Tuning a nanobody against a Burkholderiaceae aspartate carbamoyltransferase

The starting design was a nanobody of 113 residues, modelled against a mostly helical site on the catalytic chain of aspartate carbamoyltransferase from Burkholderiaceae. The target sequence may represent just one domain of that chain. None of these binders was made or tested in a lab, so every structure and every effect on binding is a prediction.

The target sequence: MASNMKLFRATQQTLLREAMSQLEMTREEFAARLSVSRRTLDKWLLPSESSDFRALPEMGRAYIQEILTWHSVDSSASNR

The starting nanobody: DVQLVESGGGLVQPGGSLRLSCAASESISSAIFMAWYRQGPGEQRELVAVIFRSGRIHYADSVKGRFTISRDNAKNMVYLLMSNLRPEDTAVYYCNRDNEEPWGQGTQVTVSS

Modelled complex:
């Protein structure tokens, strides 16, 4: 698996899309995982120049980063 | 269900200190974060401090430099050391795991002269 360090400095849209890919989740599932509405997640995924764009809160970015970090570790441990 | 029991609250004068404890009924080792929230009279519950599984810590601006969160995974305990308390810190304090239900009953902190 490639290092997540470059991903963690990427745009919020790249982080969100890659997180859903790594976790193998739909937008609905990922929104539920983050305890936000599907609508909120959709606005986070809009281009930053869109009038409907919503910035990902700092705590939200940190939470996603932690989820991804421990997902890879926990997946490796379950293969023992 | 994980049960969370907060304790250590009380009445304290401005400038005083308290240490809150949170006991979890199950292991917290894999919790992505453990957090303290507080809710004052007529207010919504607000985040106070978070300690992530990696050990990273985040504080609300209103408590930075005065509060310290820690977790002891071996004892399934989370702590909040509160120093230099102010009347605006008066609230019911709740411990939480991964921002999920259930919430505990909380512990009351009252800062008054």
């Amino acid at each position: 698996m490639a290092s997540n360090m470059k991903l963690f400095r990427a745009t919020q849209q790249t982080l969100l899309r890659e997180a859903m890919s790594q976790l193998e989740m739909t937008r609905e599932e990922f929104a539920a995982r983050l305890s936000v509405s599907r609508r909120t997640l959709d606005k986070w995924l809009l281009p930053s120049e869109s009038s409907d764009f919503r910035a990902l809160p700092e705590m939200g970015r940190a939470y996603i980063q932690e989820i991804l970090t421990w997902h890879s570790v926990d997946s490796s441990a379950s293969n023992r | 269900d994980v049960q969370l029991v907060e304790s250590g609250g009380g009445l304290v004068q401005p400038g005083g200190s308290l240490r809150l404890s949170c006991a979890a009924s199950e292991s917290i080792s894999s919790a992505i974060f453990m957090a303290w929230y507080r809710q004052g009279p007529g207010e919504q519950r607000e985040l106070v401090a978070v300690i992530f599984r990696s050990g990273r810590i985040h504080y609300a601006d209103s408590v930075k430099g005065r509060f310290t969160i820690s977790r002891d995974n071996a004892k399934n305990m989370v702590y909040l050391l509160m120093s230099n308390l102010r009347p605006e810190d008066t609230a019911v304090y709740y411990c939480n795991r991964d921002n999920e239900e259930p919430w505990g009953q909380g512990t009351q902190v009252t800062v008054s002269s």

Residues are numbered sequentially along each chain, without an antibody numbering scheme. In the nanobody's CDR1 loop, I32 lay against the target's Y63, E66, I67 and W70, with F33 also meeting Y63. In CDR2, F52 covered the target's M59, A62, Y63 and E66, while R53 leaned on W70 and formed a salt bridge with D74. The nanobody's S54 and R56 hydrogen-bonded to the target's E66 and Q65 respectively, and its L47, V50 and H58 gathered around M59.

A script chose the edits, all on the nanobody, and each step was built on and compared with the best design so far.

The first step was S30R, in CDR1, and predicted affinity rose. The serine had no consistent contact with the target, whereas the arginine just reached the target's D74. A long, positive side chain near an aspartate could offer some attraction, though the contact was only glancing in this model. S30R was carried forward.

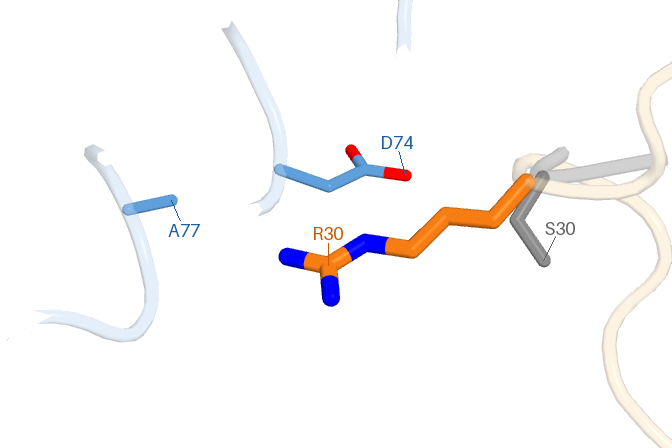
S30R near the target's D74 and A77, with the old side chain in gray, the new one in orange and target residues in blue. Only one of the repeated predictions is pictured each time, with dashes for its possible hydrogen bonds; some don't hold up in repeat predictions, and the text doesn't count them.

Next came I32L, also in CDR1, which was predicted to impair binding severely. Leucine kept the contacts with the target's Y63, I67 and W70 but lost E66. Over in CDR3, the nanobody's D98 also lost a backbone hydrogen bond to Y63. The two isomers differ only in where they branch, so this patch probably depended on shape as well as hydrophobicity. Isoleucine stayed.

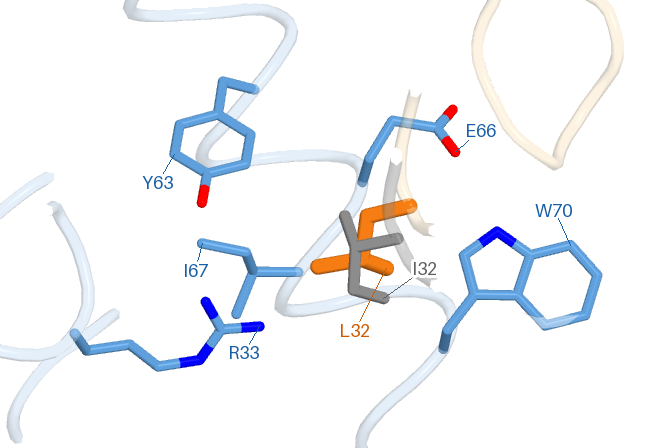
I32L among the target's R33, Y63, E66, I67 and W70.

With F52H in CDR2, predicted affinity fell sharply. Phenylalanine had spread across the target's M59, A62, Y63 and E66, and the histidine variant could not be placed reliably on the target. A smaller, more polar ring may have been a poor cover for that largely nonpolar surface, but there were no dependable new contacts to check this against.

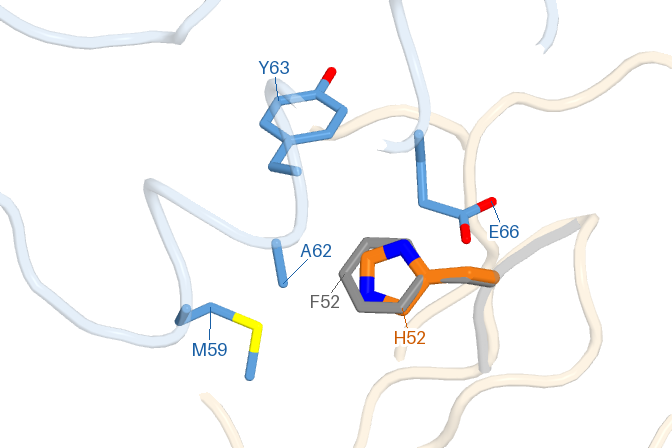
F52H overlaid on the earlier pose, beside the target's M59, A62, Y63 and E66.

The following step paired F33W in CDR1 with R53G in CDR2, and predicted affinity dropped a long way. No trustworthy arrangement of the complex emerged. Tryptophan added bulk where F33 had met the target's Y63, while glycine removed the side chain that had reached W70 and D74. Either edit could have been responsible, and both were discarded.

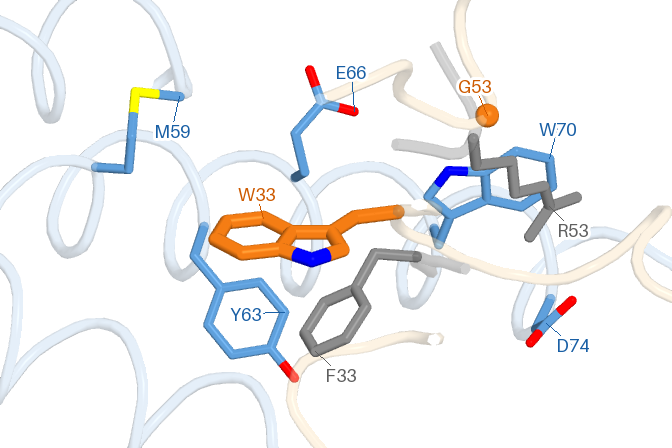
F33W and R53G with the target's M59, Y63, E66, W70 and D74.

S54K, in CDR2, was predicted to impair binding greatly. Serine had hydrogen-bonded to the target's E66 through both side chain and backbone, and with lysine the nanobody's placement became uncertain. Lysine might seem a natural partner for glutamate, but its charge sits at the end of a long chain, probably ill suited to replacing such a close-range interaction.

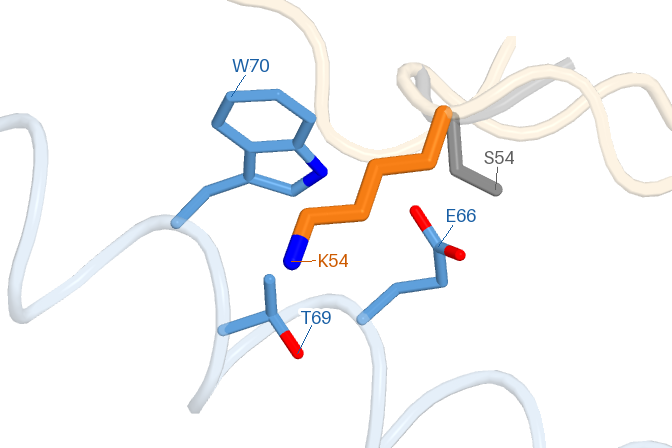
S54K overlaid on the earlier pose, near the target's E66, T69 and W70.

S54T, at the same position, also brought a large fall in predicted affinity. Threonine retains the hydroxyl that serine offered to the target's E66, yet the model found no convincing way to dock it. This suggested that a hydroxyl alone was not enough. The extra methyl group may have crowded the site or disturbed the loop.

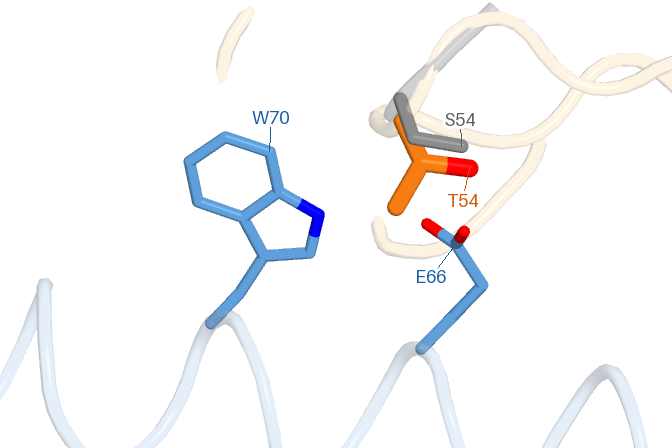
S54T overlaid on the earlier pose, near the target's E66 and W70.

Combining R53P with S54T left predicted affinity far below that of the best design so far, again without a reliable complex. Proline gave up arginine's salt bridge to the target's D74 and would have constrained the CDR2 backbone. Since S54T had already caused a large loss by itself, this step said little about proline.

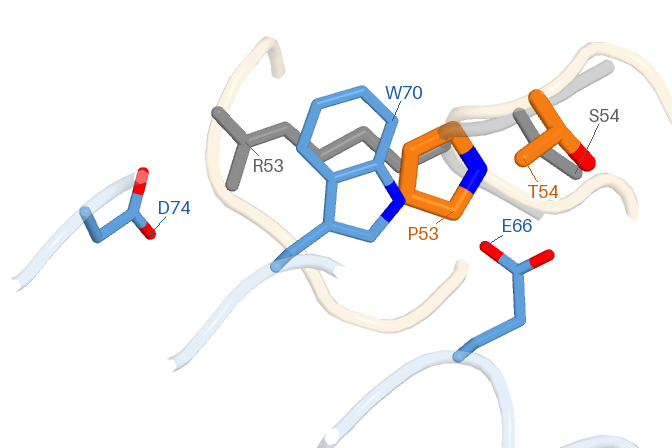
R53P and S54T overlaid on the earlier pose, with the target's E66, W70 and D74.

The next edit, D98E in CDR3, was predicted to improve binding. Aspartate had offered only a backbone hydrogen bond with the target's Y63. Glutamate formed a salt bridge with the target's R33, made a backbone hydrogen bond with S35, and both hydrogen-bonded to and rested against Y63. One extra methylene apparently put the same charge within reach of a partner. Although the framework residue L47 lost touch with the target's M59, D98E joined S30R in the best design so far.

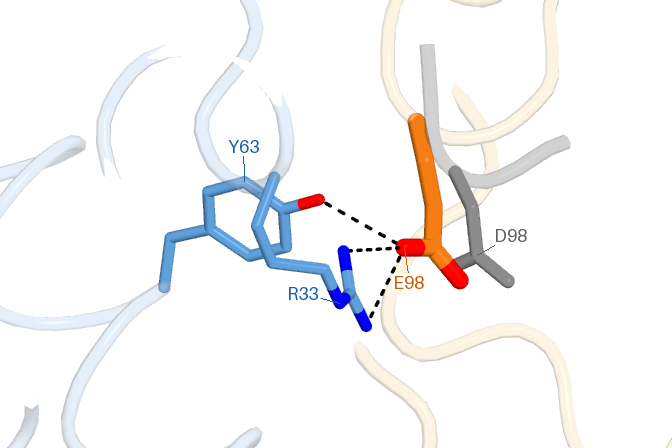
D98E beside the target's R33 and Y63.

Back in CDR2, S54M sent predicted affinity steeply down, and the binding geometry was left unresolved. Methionine is flexible, but it is much longer than serine and has no hydroxyl to offer the target's E66. Both differences could have mattered, and serine was retained.

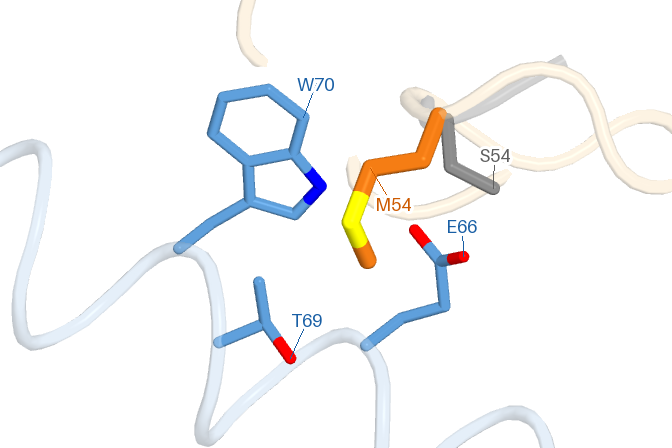
S54M overlaid on the earlier pose, near the target's E66, T69 and W70.

R53Y was predicted to impair binding heavily. Arginine had lain against the target's W70 while pairing with D74, and the tyrosine variant had no dependable position on the target. Tyrosine could in principle stack with tryptophan, but it is stiffer and lacks the positive charge. As the only edit in this step, it showed directly that the prediction was sensitive to position 53.

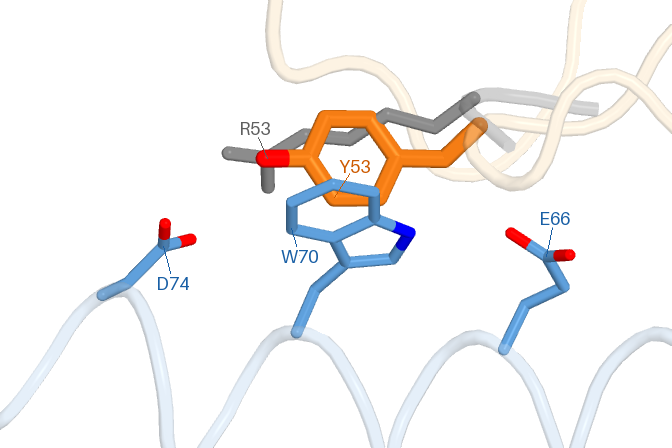
R53Y overlaid on the earlier pose, with the target's E66, W70 and D74.

Predicted affinity rose with E100K, a charge reversal in CDR3. Glutamate had made no lasting contact. Lysine hydrogen-bonded to the backbone of the target's A32 and R33, and to S35. This brought it close to the like charge of R33, but the new bonds seemed to outweigh any repulsion. Backbone carbonyls where a helix gives way to a loop are often good partners for a lysine. E100K was kept.

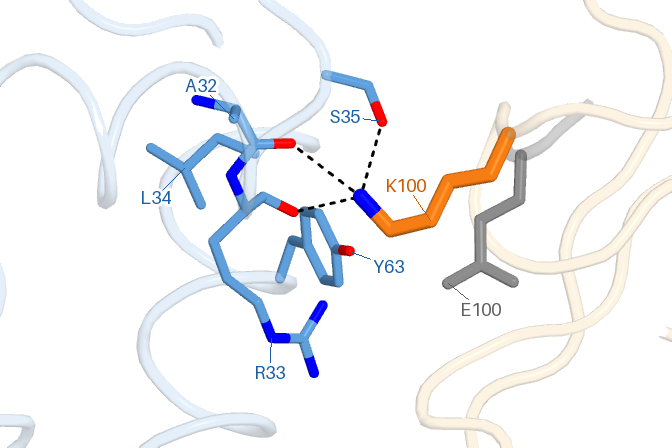
E100K with the target's A32, R33, L34, S35 and Y63.

Then came E98Y, and predicted affinity fell. Tyrosine settled against the target's L34 and Y63 and kept the backbone hydrogen bond with S35, while the nanobody's L47 regained M59. However, the salt bridge to the target's R33 and the hydrogen bond to Y63 disappeared, and the nanobody's K100 lost its bonds to the A32 and R33 backbone. The added nonpolar contact apparently could not make up for that polar network, so E98 stayed.

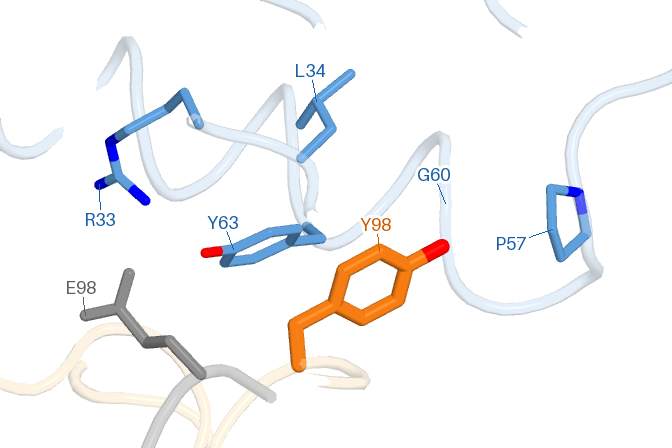
E98Y among the target's R33, L34, P57, G60 and Y63.

S54I was predicted to impair binding by a wide margin, and the model could not settle on a complex. Isoleucine branches next to the backbone, as threonine does, and its side chain cannot hydrogen-bond to the target's E66. The result fitted the idea that this position needed something small and polar.

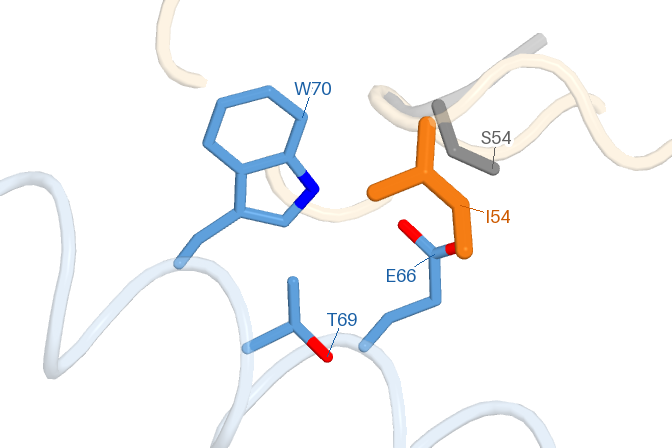
S54I overlaid on the earlier pose, near the target's E66, T69 and W70.

N99D, in CDR3, left predicted affinity essentially unchanged. Asparagine had made a backbone hydrogen bond with the target's S35, whereas the similarly sized aspartate only brushed that residue. The contacts did not explain why losing the bond cost so little. With no clear gain, the design kept N99.

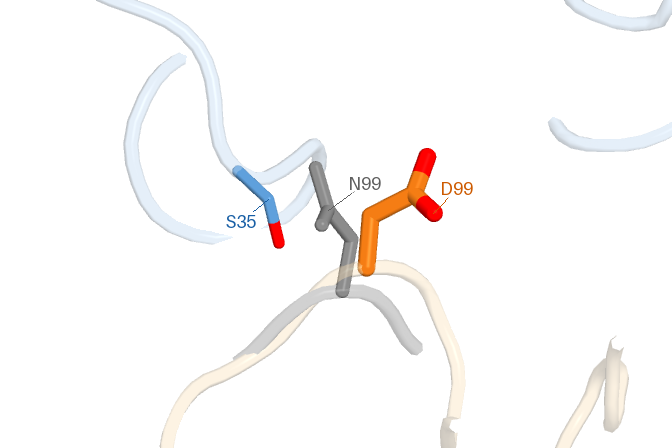
N99D beside the target's S35.

Predicted affinity fell dramatically with E98K. Of glutamate's contacts, lysine preserved only the backbone hydrogen bond with the target's S35, giving up R33 and Y63. The nanobody's K100 again lost its hold on the A32 and R33 backbone. Since both tyrosine and lysine had this side effect, E98 may have helped hold K100 in place by offsetting the charge of the target's R33. Adding another positive charge there would plausibly do more harm than a neutral ring.

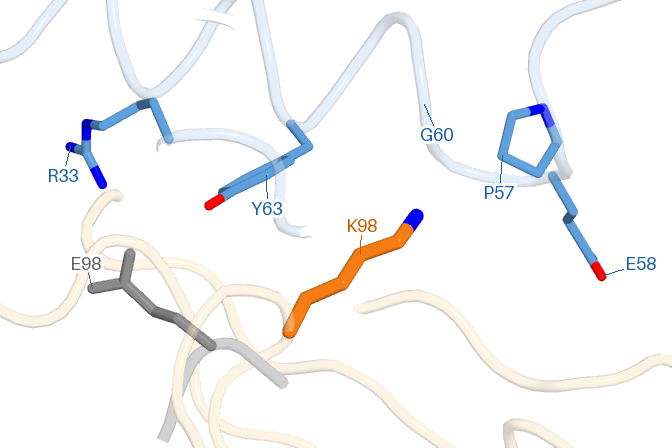
E98K with the target's R33, P57, E58, G60 and Y63.

Two CDR2 edits, V50L and S54D, were together predicted to impair binding severely, and no credible docking remained. Leucine enlarged a side chain that had touched the target's M59, while aspartate put a negative charge where serine had bonded to the negative E66. Repulsion was a reasonable suspect, but the two effects could not be separated.

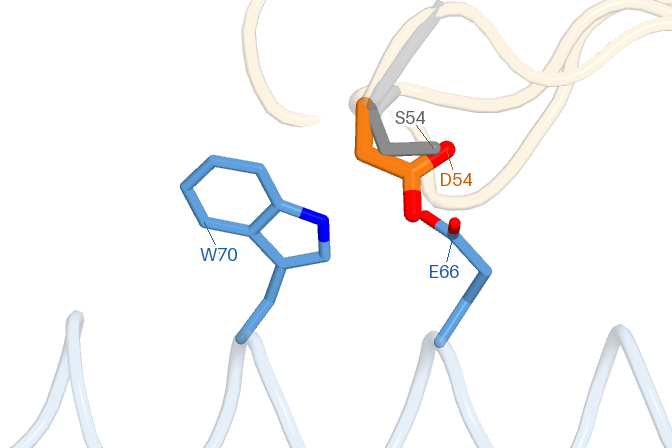
S54D overlaid on the earlier pose, near the target's E66 and W70.

With S54H, predicted affinity again fell a long way, and the nanobody's position was in doubt. Histidine can donate a hydrogen bond, but its ring is far bulkier than serine's side chain. Every replacement tried here was larger than serine, so limited room beside the target's E66 was an inference that fitted them all.

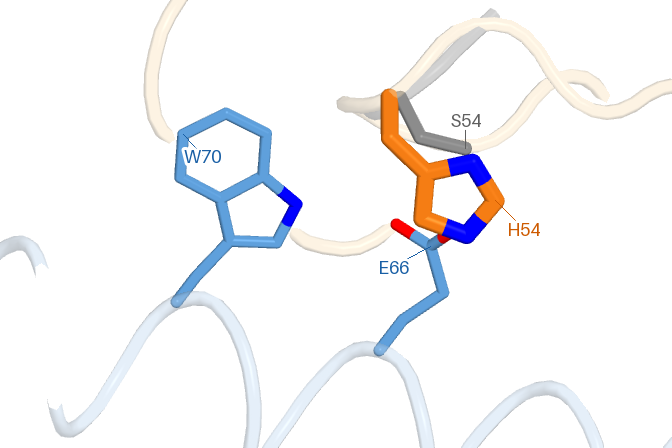
S54H overlaid on the earlier pose, near the target's E66 and W70.

R56L and H58F, both in CDR2, were together predicted to improve binding. By this point R56 was only grazing the target's A62, Q65 and E66, and leucine likewise just skimmed A62 and E66. Histidine at 58 had touched only M59, whereas phenylalanine extended across the target's E58, M59 and A62. Broader nonpolar coverage was a plausible source of the gain, though neither edit was tried alone. Both were carried forward.

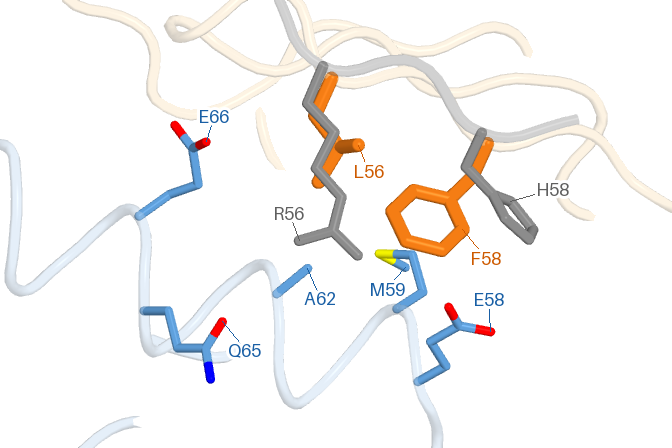
R56L and H58F with the target's E58, M59, A62, Q65 and E66.

When R53T was combined with L56V, predicted affinity fell. Threonine still met the target's W70 but lost the salt bridge with D74, and the shorter valine no longer reached the target consistently. The nanobody's S54 also lost its backbone hydrogen bond to E66, while its R30 gained contact with W70. The missing polar links probably contributed, although the blame could not be assigned to one edit. Neither was kept.

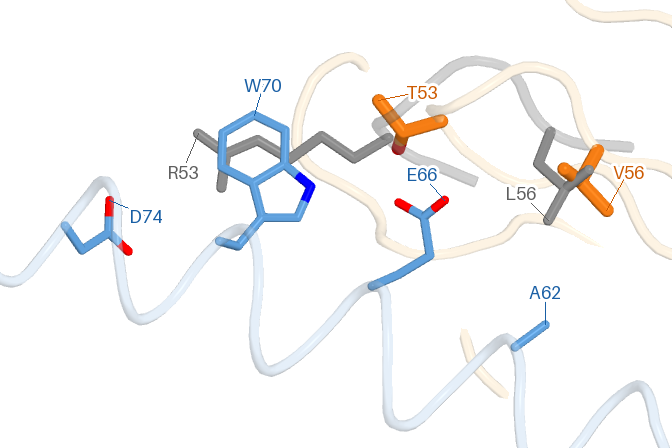
R53T and L56V with the target's A62, E66, W70 and D74.

The best design overall carried S30R, R56L, H58F, D98E and E100K. Its predicted affinity was far above that of the start, and its interface was modelled with confidence. In this complex, R30 formed a full salt bridge with the target's D74, alongside R53.

The final nanobody: DVQLVESGGGLVQPGGSLRLSCAASESISRAIFMAWYRQGPGEQRELVAVIFRSGLIFYADSVKGRFTISRDNAKNMVYLLMSNLRPEDTAVYYCNRENKEPWGQGTQVTVSS

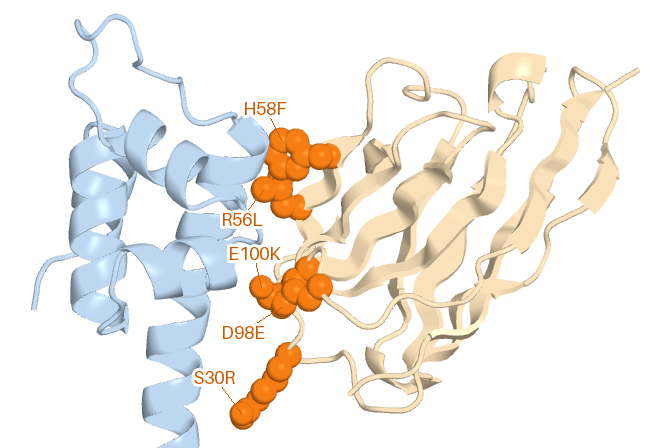
The whole final complex, with the target in pale blue, the nanobody in pale orange and the side chains that differ from the start as orange spheres.

For this target, the predictions favored well-fitted nonpolar side chains along the helix from E58 to W70. That meant isoleucine at nanobody position 32 and phenylalanine at 52, with F33 against the target's Y63. Phenylalanine at 58 extended the coverage, with support only in combination with leucine at 56. Polar contacts completed the site: serine at 54 for the target's E66, and arginines at 30 and 53 for D74. In CDR3, the models preferred glutamate at 98 for the target's R33 and Y63, and lysine at 100 for the A32 and R33 backbone and S35. Position 99 accepted either asparagine or aspartate.

The predictions argued against enlarging S54, giving up the arginine at 53, or putting a neutral ring or a positive charge at 98. They also disfavored seemingly mild swaps in the nonpolar center, such as leucine at 32 or histidine at 52. The modelled gains came from leaving that center intact and extending the contacts around its edges.